# An antibody Fv against a DUF1797 family protein: reading the interface

The binder covers a patch of a DUF1797 family protein from Lactobacillales where a helix lies beside a strand. The surface mixes acidic side chains with exposed aliphatic and aromatic ones.

Target sequence, possibly one domain of the protein: MVDSKLKEIINRLAKTTEAEETNRTRRFARDGEDVCAVTYDPTTGSFTFEDLKRNESYEFDNIDLAAIEVFDIL

Starting antibody Fv: VH: EVQLEESGGGLVTPGGSLRLSCAASGYTIGDRSTSWVRQTPEKRLEWVAFIKRYSDDTSYPDTVKGRFTISRDDAKNTLYLQMSSLQSEDTAMYYCTRLLALIFEYWGRGTTLTVSS VL: QAVVTQESALTTSPGETVTLTCRSSTGAITEGDYANWVQEKPDHLFTGLIGATNYRIAGVPVRFSGSLIGGKAALTITGAQTEDEAIYFCALAELYSAVFGGGTKLTVL

Backbone model:
């Protein structure tokens, strides 16, 4: 990874996977307005990416795919 | 449902210019990142341009950098590939393809460019 | 720049399981190469099948699966059907770019 923004996104998503974590959703903003959210479900091991502007969602079992989708929308 | 339709291909002499179009339906073109990929007469696929959703961030391989420009017209729901200084090696079928993250999801049917004297 | 290599041709029969492979000149393919599989049918009909090694694109039949095997990306068709006769391209992806393999012609007899 050559972009520090992508590393920051991965780090924020990785924290949602920690055993003690109580808030497993992270929201990301473009120009001060939330454009997406990612929620980790520890029972399935999956990340749900929500595109808040299009009301669409995708499930990824790979943190990198979720992070790349976040990076791409920002 | 989601459909991509390329157009504008044709026959061009070396050194010429041509603009390809990719009309999207079933979604808004600027809501997804898009690439142009070409298939040469030898059946080899080559990525040639990328434009990021919601922005003007673009990327090109060295083989076309400075000669090809990808752009988007949100009002027409259309993507463009402006090509200049065309050479015989640019002869190919050109496809636009919609991306999900790094995944080549949907492809158009392609439009043919032939560069010949 | 990496050269991505695939079998030039493979033959299978309806109902058989067949695996296509994809190799990189720069070393073993990993999850970080985000391998894609794309199908080309006549005439110039391209369909995305798999991305990021094993992510099946929505609408793709479940008989198609992706994996990493022995440092190669693999596309497995479990129970091949006659309509699976096509050319299959592997691609290794990075942010904003990709490198494609030469394609494997799959014949189903």
């Amino acid at each position: 990874m050559v972009d520090s923004k992508l590393k920051e996104i991965i780090n924020r998503l990785a924290k949602t996977t920690e055993a003690e974590e109580t808030n497993r959703t992270r929201r990301f903003a473009r120009d001060g307005e939330d454009v997406c959210a990612v929620t980790y479900d520890p029972t399935t091991g999956s990340f749900t990416f929500e595109d808040l502007k299009r009301n669409e969602s995708y499930e990824f079992d790979n943190i990198d795919l979720a992070a790349i989708e976040v990076f791409d929308i920002l | 449902e989601v459909q991509l339709e390329e157009s504008g291909g044709g026959l061009v002499t070396p050194g010429g210019s041509l603009r390809l179009s990719c009309a999207a339906s079933g979604y808004t073109i600027g809501d997804r990142s898009t690439s142009w990929v070409r298939q040469t007469p030898e059946k080899r696929l080559e990525w040639v341009a990328f434009i990021k959703r919601y922005s003007d961030d673009t990327s090109y391989p060295d083989t076309v950098k400075g000669r090809f420009t990808i752009s988007r017209d949100d009002a027409k729901n259309t993507l463009y590939l402006q090509m200049s200084s065309l050479q015989s090696e640019d002869t190919a079928m050109y496809y636009c393809t919609r991306l999900l993250a790094l995944i080549f999801e949907y492809w158009g049917r392609g439009t043919t460019l032939t560069v010949s004297s | 720049q990496a050269v991505v290599t695939q079998e030039s041709a493979l033959t299978t029969s309806p109902g058989e399981t067949v695996t296509l492979t994809c190799r990189s000149s720069t070393g073993a393919i990993t999850e970080g190469d985000y391998a894609n599989w794309v199908q080309e049918k006549p005439d110039h009909l391209f369909t995305g099948l798999i991305g990021a090694t094993n992510y099946r694109i929505a609408g793709v039949p479940v008989r198609f699966s992706g994996s990493l095997i022995g440092g190669k990306a693999a596309l497995t068709i479990t129970g091949a059907q006659t309509e699976d006769e096509a050319i299959y391209f592997c691609a290794l992806a990075e942010l904003y770019s990709a490198v494609f393999g030469g394609g494997t012609k799959l014949t189903v007899l």

All structures and binding effects here come from computation, not experiment. Binder residues are labelled HC (heavy chain) or LC (light chain) and numbered sequentially along each chain, not by an antibody scheme. Unlabelled residues belong to the target.

Initially, CDR-H2 faces Glu69, Asp72 and Ile73 on the helix, while CDR-H1 reaches Arg54, Glu56 and Tyr58. CDR-H3 and the light chain cover Phe60, Leu65, Ile68 and Phe71. Each candidate is built from the current lead and compared with it, beginning with the starting design.

## The heavy-chain loops and the light-chain rim

Candidate 1 puts leucine in place of HC Tyr54 and serine in place of HC Ala101, and is predicted to leave binding about the same. The leucine keeps the contact with Ile73 and touches Arg54, but the backbone hydrogen bond to Arg30 goes. The serine trades contact with Ile68 for a hydrogen bond to the Leu65 backbone. HC Arg32 and HC Ser33 lose their polar contacts, so gains and losses may cancel. Neither mutation is kept.

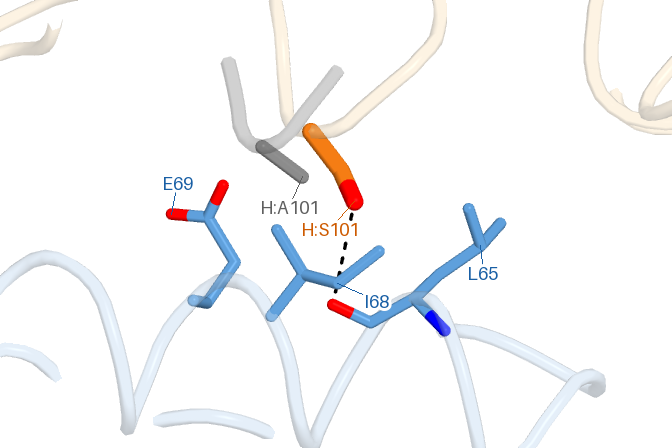
Serine in place of HC Ala101 near Leu65, Ile68 and Glu69, with the old side chain gray, the new one orange and target residues blue. The close-ups each come from a single predicted structure, whose polar contacts are dashed; the text goes by what most predictions agree on, which may be fewer bonds.

Candidate 2, with glutamate in place of HC Arg32 in CDR-H1 and phenylalanine in place of LC Leu95 in CDR-L3, is predicted to impair binding severely. In the lead, the arginine forms a salt bridge with Glu56 and a hydrogen bond to Tyr58, and the leucine rests against Phe71. No reliable complex emerges. Putting an acid beside Glu56 is a plausible cause, though the larger ring could contribute.

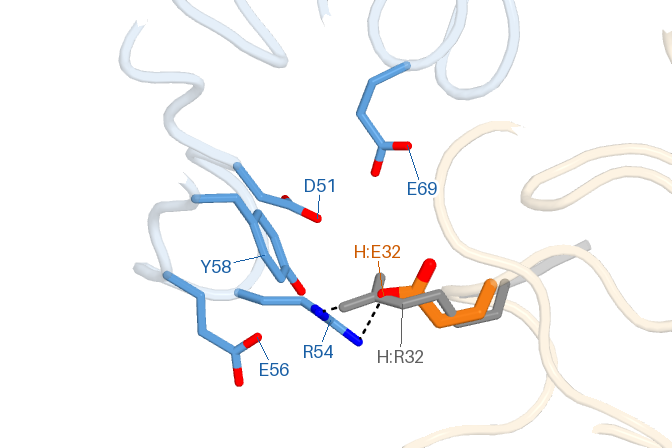
Glutamate in place of HC Arg32, with Asp51, Arg54, Glu56, Tyr58 and Glu69.

Histidine in place of HC Arg53 and phenylalanine in place of LC Tyr34, in candidate 3, are predicted to impair binding greatly. The arginine pairs with Asp51, Glu69 and Asp72, a job that suits the shorter, mostly neutral histidine poorly. In CDR-L1, phenylalanine lacks the hydroxyl that could bond to Asp64. The binding mode is uncertain, so both explanations are inferences.

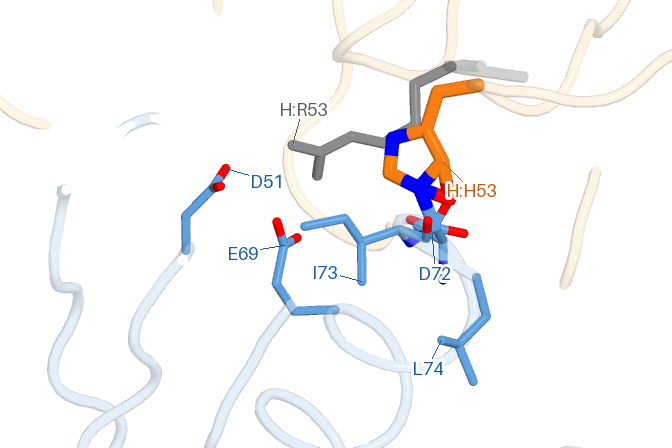
Histidine in place of HC Arg53, with Asp51, Glu69, Asp72, Ile73 and Leu74.

Candidate 4 combines leucine in place of LC Tyr55 in CDR-L2 with phenylalanine in place of LC Leu95, and is predicted to impair binding. The original residues cover Phe60 and Leu65, and Phe71, respectively. Both replacements are hydrophobic, yet the candidate cannot be placed with confidence. Shape may matter as much as greasiness here.

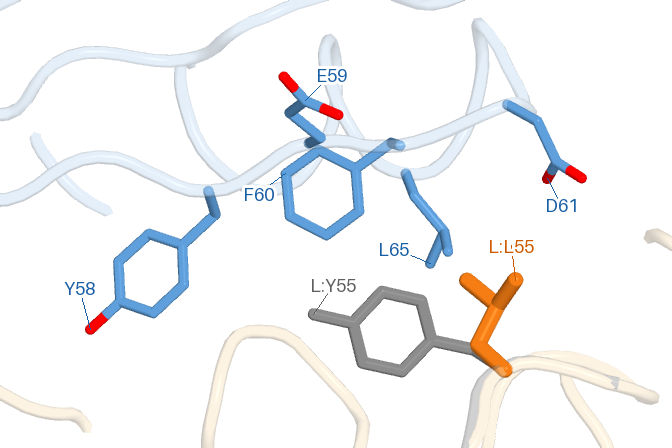
Leucine in place of LC Tyr55, laid onto the earlier pose beside Tyr58, Glu59, Phe60, Asp61 and Leu65.

## CDR-H2 and the end of the helix

With arginine in place of HC Lys52 and leucine in place of HC Tyr54, candidate 5 is predicted to improve binding. The lysine hydrogen-bonds to the Asp72 backbone, while arginine's broader guanidinium group also reaches that of Phe71. The leucine again lies against Arg54 and Ile73, and HC Arg32 and HC Ser33 again lose polar contacts. Since leucine also featured in the neutral first candidate, the arginine may be what helps, but it is not tested alone. This becomes the current lead.

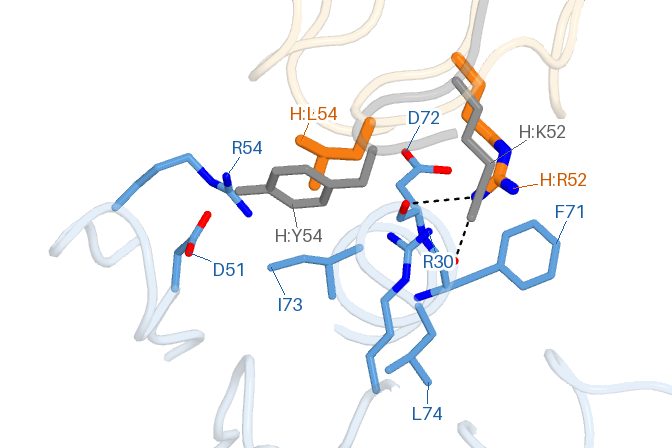
Arginine in place of HC Lys52 and leucine in place of HC Tyr54, with Arg30, Asp51, Arg54, Phe71, Asp72, Ile73 and Leu74.

Candidate 6 has tyrosine in place of HC Leu54 and phenylalanine in place of LC Tyr34, and is predicted to impair binding. The restored tyrosine touches Ile73 but not Arg54. The phenylalanine stays against Asp64 and touches Ile68, but cannot hydrogen-bond. HC Arg32 regains Glu56 and Tyr58, while HC Arg52 loses its bond to Phe71. The missing hydroxyl is a reasonable suspect, though not the only one.

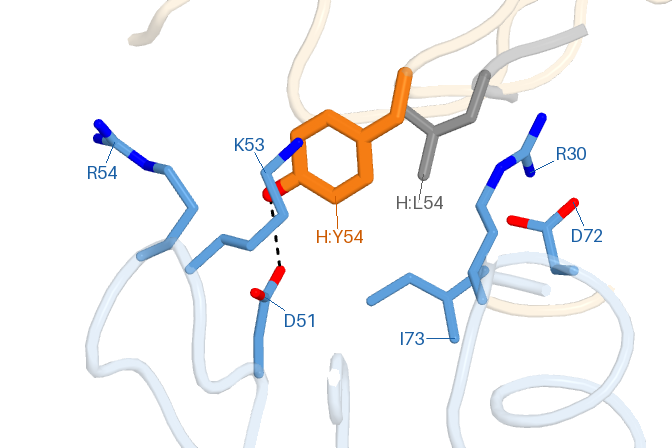
Tyrosine in place of HC Leu54, with Arg30, Asp51, Lys53, Arg54, Asp72 and Ile73.

In candidate 7, threonine in place of HC Arg52 and tryptophan in place of HC Leu54 are predicted to impair binding sharply. No dependable pose is found. Threonine is probably too short to reach the Phe71 and Asp72 backbone, and tryptophan may crowd the space by Arg54 and Ile73.

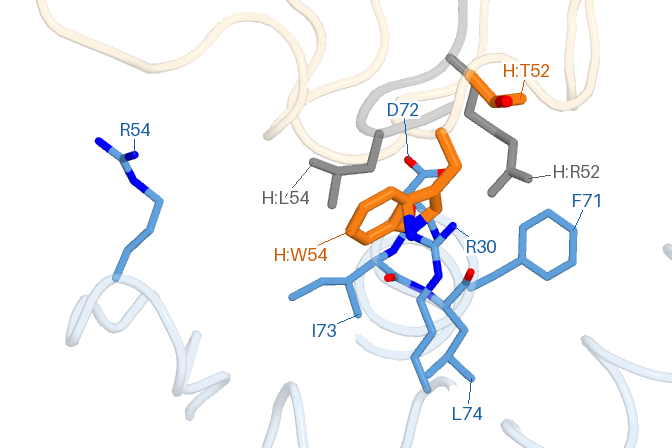
Threonine in place of HC Arg52 and tryptophan in place of HC Leu54, with Arg30, Arg54, Phe71, Asp72, Ile73 and Leu74.

Candidate 8 tries glycine in place of HC Ser33 and aspartate in place of HC Arg52, and is predicted to impair binding badly. The serine only grazes Asp72, so the charge reversal is the likelier cause: it replaces a hydrogen-bond donor with an acid facing another acid. Glycine could also loosen CDR-H1. The modelled complex is too uncertain to tell.

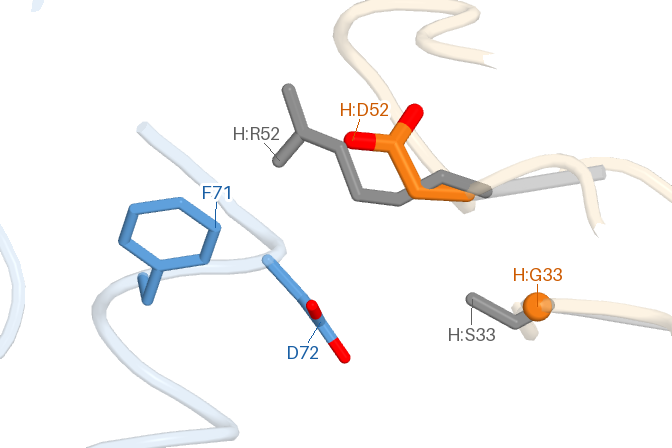
Glycine in place of HC Ser33 and aspartate in place of HC Arg52, with Phe71 and Asp72.

Asparagine in place of HC Arg53 and arginine in place of HC Ala101 give candidate 9, which is predicted to impair binding heavily. Asparagine cannot maintain the salt bridges to Asp51 and Glu69. The new arginine might seem suited to Glu69, but the alanine sits close against that residue and Ile68, probably leaving little room. No trustworthy pose results.

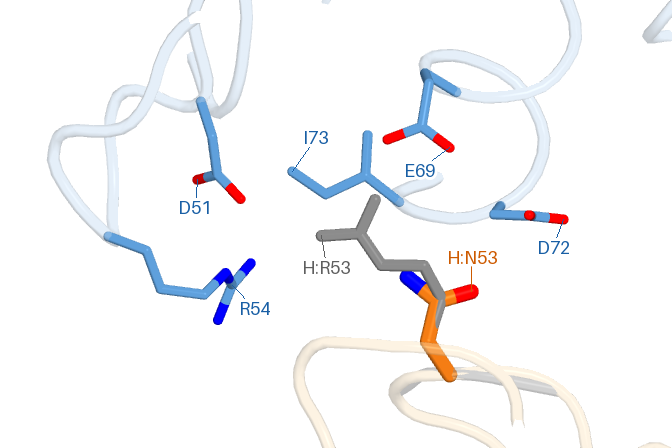
Asparagine in place of HC Arg53, laid onto the earlier pose beside Asp51, Arg54, Glu69, Asp72 and Ile73.

## Around Phe60 and the neighbouring strand

Candidate 10 uses serine in place of HC Ala101 and glutamine in place of LC Tyr55, and is predicted to improve binding. The serine keeps the backbone hydrogen bond to Glu69, leaves Ile68, touches Phe60 and bonds to the Leu65 backbone. Glutamine preserves the tyrosine's contact with Phe60 and adds hydrogen bonds to the backbone of Glu59 and Asp61. Both thus appear to satisfy main-chain groups beside a hydrophobic patch.

Elsewhere, HC Arg52 swaps its backbone bonds for a salt bridge with Asp72, and HC Arg53 shifts from Asp51 to Asp72. The credit cannot be divided, and both mutations enter the current lead.

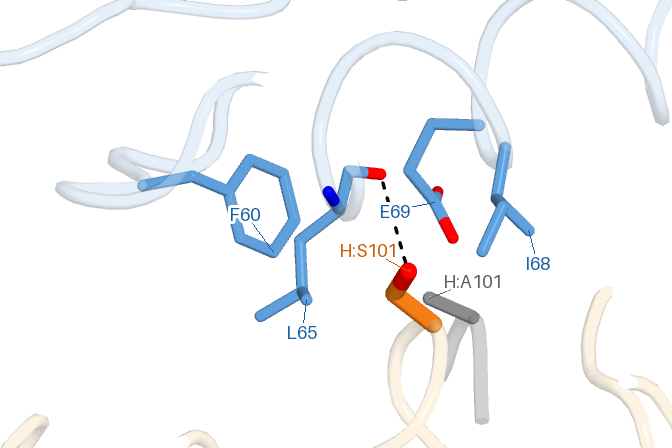
Serine in place of HC Ala101, with Phe60, Leu65, Ile68 and Glu69.

Candidate 11, carrying tryptophan in place of HC Asp31 and asparagine in place of LC Asp33, is predicted to improve binding. The salt bridge with Arg54 is given up, and the broad indole lies against Arg54 and Glu56. LC Tyr34 and LC Leu95 pick up contact with Met1. LC position 33 makes no persistent contact before or after, but removing negative charge may help against this acidic surface. Both mutations are carried into the current lead.

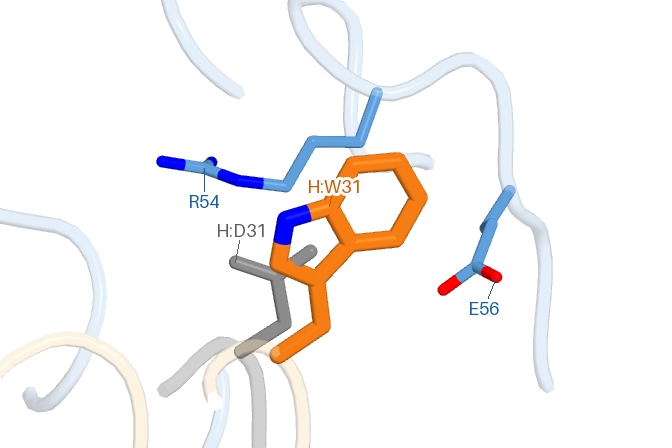
Tryptophan in place of HC Asp31, with Arg54 and Glu56.

For candidate 12, tryptophan in place of HC Leu102 and phenylalanine in place of LC Gln55 are predicted to impair binding substantially. The tryptophan leaves Leu65, keeps Ile68, reaches Leu6 and Phe71, and hydrogen-bonds to Asp72. The phenylalanine covers Phe60 and Leu65 but forfeits the glutamine's backbone bonds. HC Arg52 also loses its salt bridge, so the new contacts apparently fail to repay the disrupted polar ones.

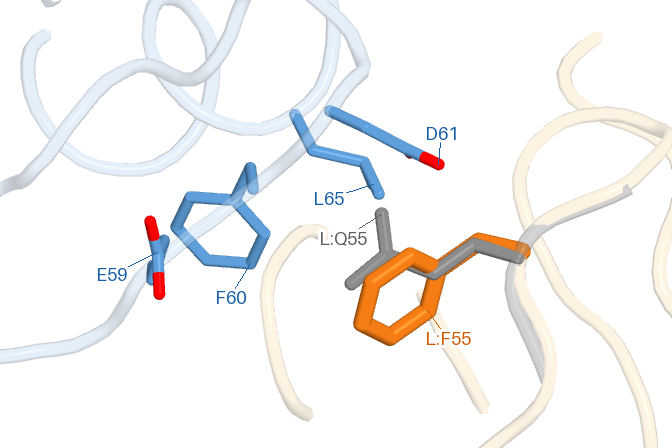
Phenylalanine in place of LC Gln55, with the old binder laid onto the new pose beside Glu59, Phe60, Asp61 and Leu65.

Candidate 13 places histidine in place of HC Trp31 and tyrosine in place of HC Arg52, and is predicted to impair binding markedly. Histidine retains the contacts with Arg54 and Glu56 and adds a hydrogen bond to Glu56. Tyrosine merely brushes Asp72, with no salt bridge, and HC Arg53 loses close contacts with Glu69 and Asp72. The contacts point more to position 52 than to position 31.

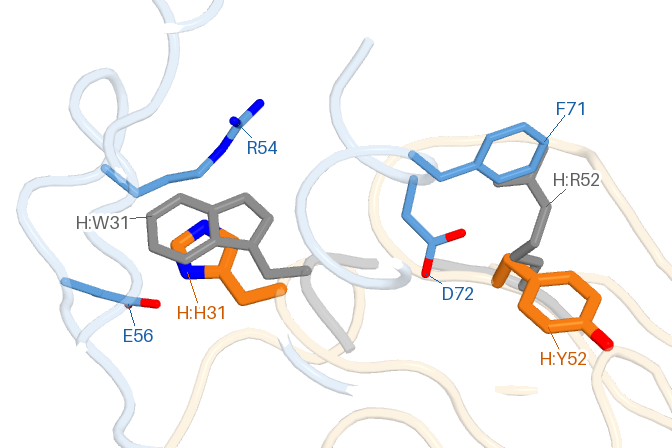
Histidine in place of HC Trp31 and tyrosine in place of HC Arg52, with Arg54, Glu56, Phe71 and Asp72.

## CDR-H3 and the Tyr58 surface

Histidine in place of HC Arg52 and tryptophan in place of HC Leu100, in candidate 14, are predicted to impair binding by a wide margin. The pose is unresolved. Histidine is unlikely to sustain the Asp72 salt bridge, and tryptophan may be too large where leucine fits against Tyr58 and Phe60.

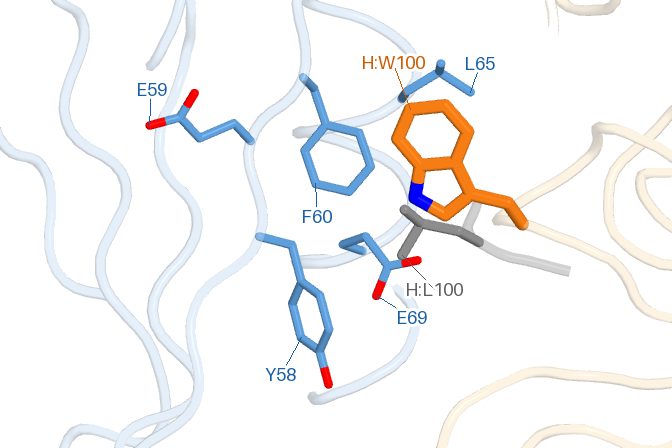
Tryptophan in place of HC Leu100, with Tyr58, Glu59, Phe60, Leu65 and Glu69.

Candidate 15 has arginine in place of HC Leu100 and histidine in place of HC Ser101, and is predicted to impair binding strongly. No convincing complex forms in the model. The mutations would put charge at a hydrophobic contact and a ring where serine tucks among Phe60, Leu65 and Glu69. Either could displace the loop.

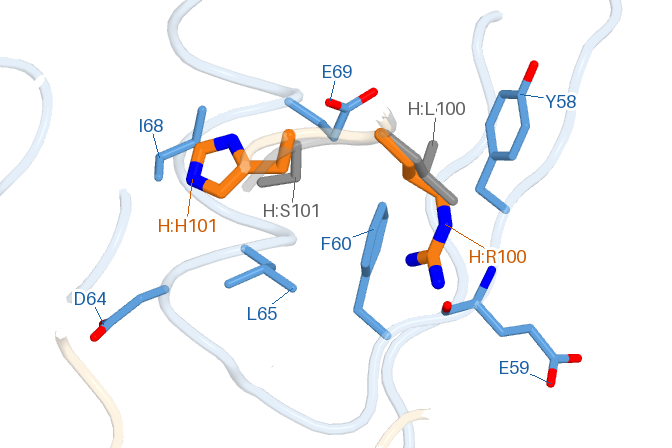
Arginine in place of HC Leu100 and histidine in place of HC Ser101, laid onto the earlier pose beside Tyr58, Glu59, Phe60, Asp64, Leu65, Ile68 and Glu69.

With glutamate in place of HC Arg98 and arginine in place of LC Tyr96, candidate 16 is predicted to impair binding severely. The originals only skim Tyr58 and Phe71, respectively, neither replacement makes a lasting contact, and LC Tyr34 loses Met1. These small changes do not explain so large a drop. Altered loop support or charge is possible.

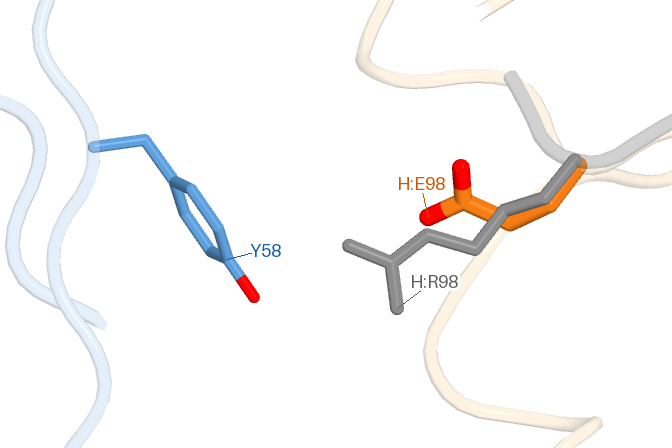
Glutamate in place of HC Arg98, with Tyr58.

## What the target wants from a binder

Candidate 11 is the best overall, with a confidently modelled interface and far better predicted binding than the start. It carries HC Trp31, HC Arg52, HC Leu54, HC Ser101, LC Asn33 and LC Gln55.

Final sequence: VH: EVQLEESGGGLVTPGGSLRLSCAASGYTIGWRSTSWVRQTPEKRLEWVAFIRRLSDDTSYPDTVKGRFTISRDDAKNTLYLQMSSLQSEDTAMYYCTRLLSLIFEYWGRGTTLTVSS VL: QAVVTQESALTTSPGETVTLTCRSSTGAITEGNYANWVQEKPDHLFTGLIGATNQRIAGVPVRFSGSLIGGKAALTITGAQTEDEAIYFCALAELYSAVFGGGTKLTVL

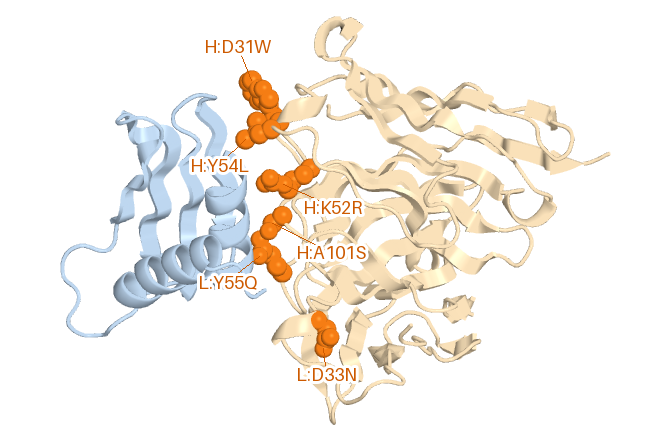
The final complex, with the target pale blue, the binder pale orange and side chains that differ from the start as orange spheres.

The predictions favor long, positive side chains facing Glu69 and Asp72, supplied by HC Arg52 and HC Arg53, with HC Arg32 also pairing with Glu69 in the final model. They favor medium-sized aliphatic residues over the hydrophobic patches: HC Leu100 at Tyr58 and Phe60, HC Leu102 at Leu65 and Ile68, HC Leu54 at Ile73, and LC Leu95 at Met1 and Ile68.

Around those patches, the preferred groups make hydrogen bonds: a small serine at HC 101 for the Leu65 backbone, glutamine at LC 55 for the Glu59 and Asp61 backbone, and tyrosine at LC 34 for Asp64. A broad ring appears to suit HC 31, over Arg54 and Glu56.

Because every candidate changes two residues, these preferences remain inferences. The predictions argue against removing or reversing the positive charges at HC 32, 52 and 53, against enlarging HC 100 to 102 or LC 95, and against assuming that residues with little target contact, such as HC Arg98 and LC Tyr96, are free to change.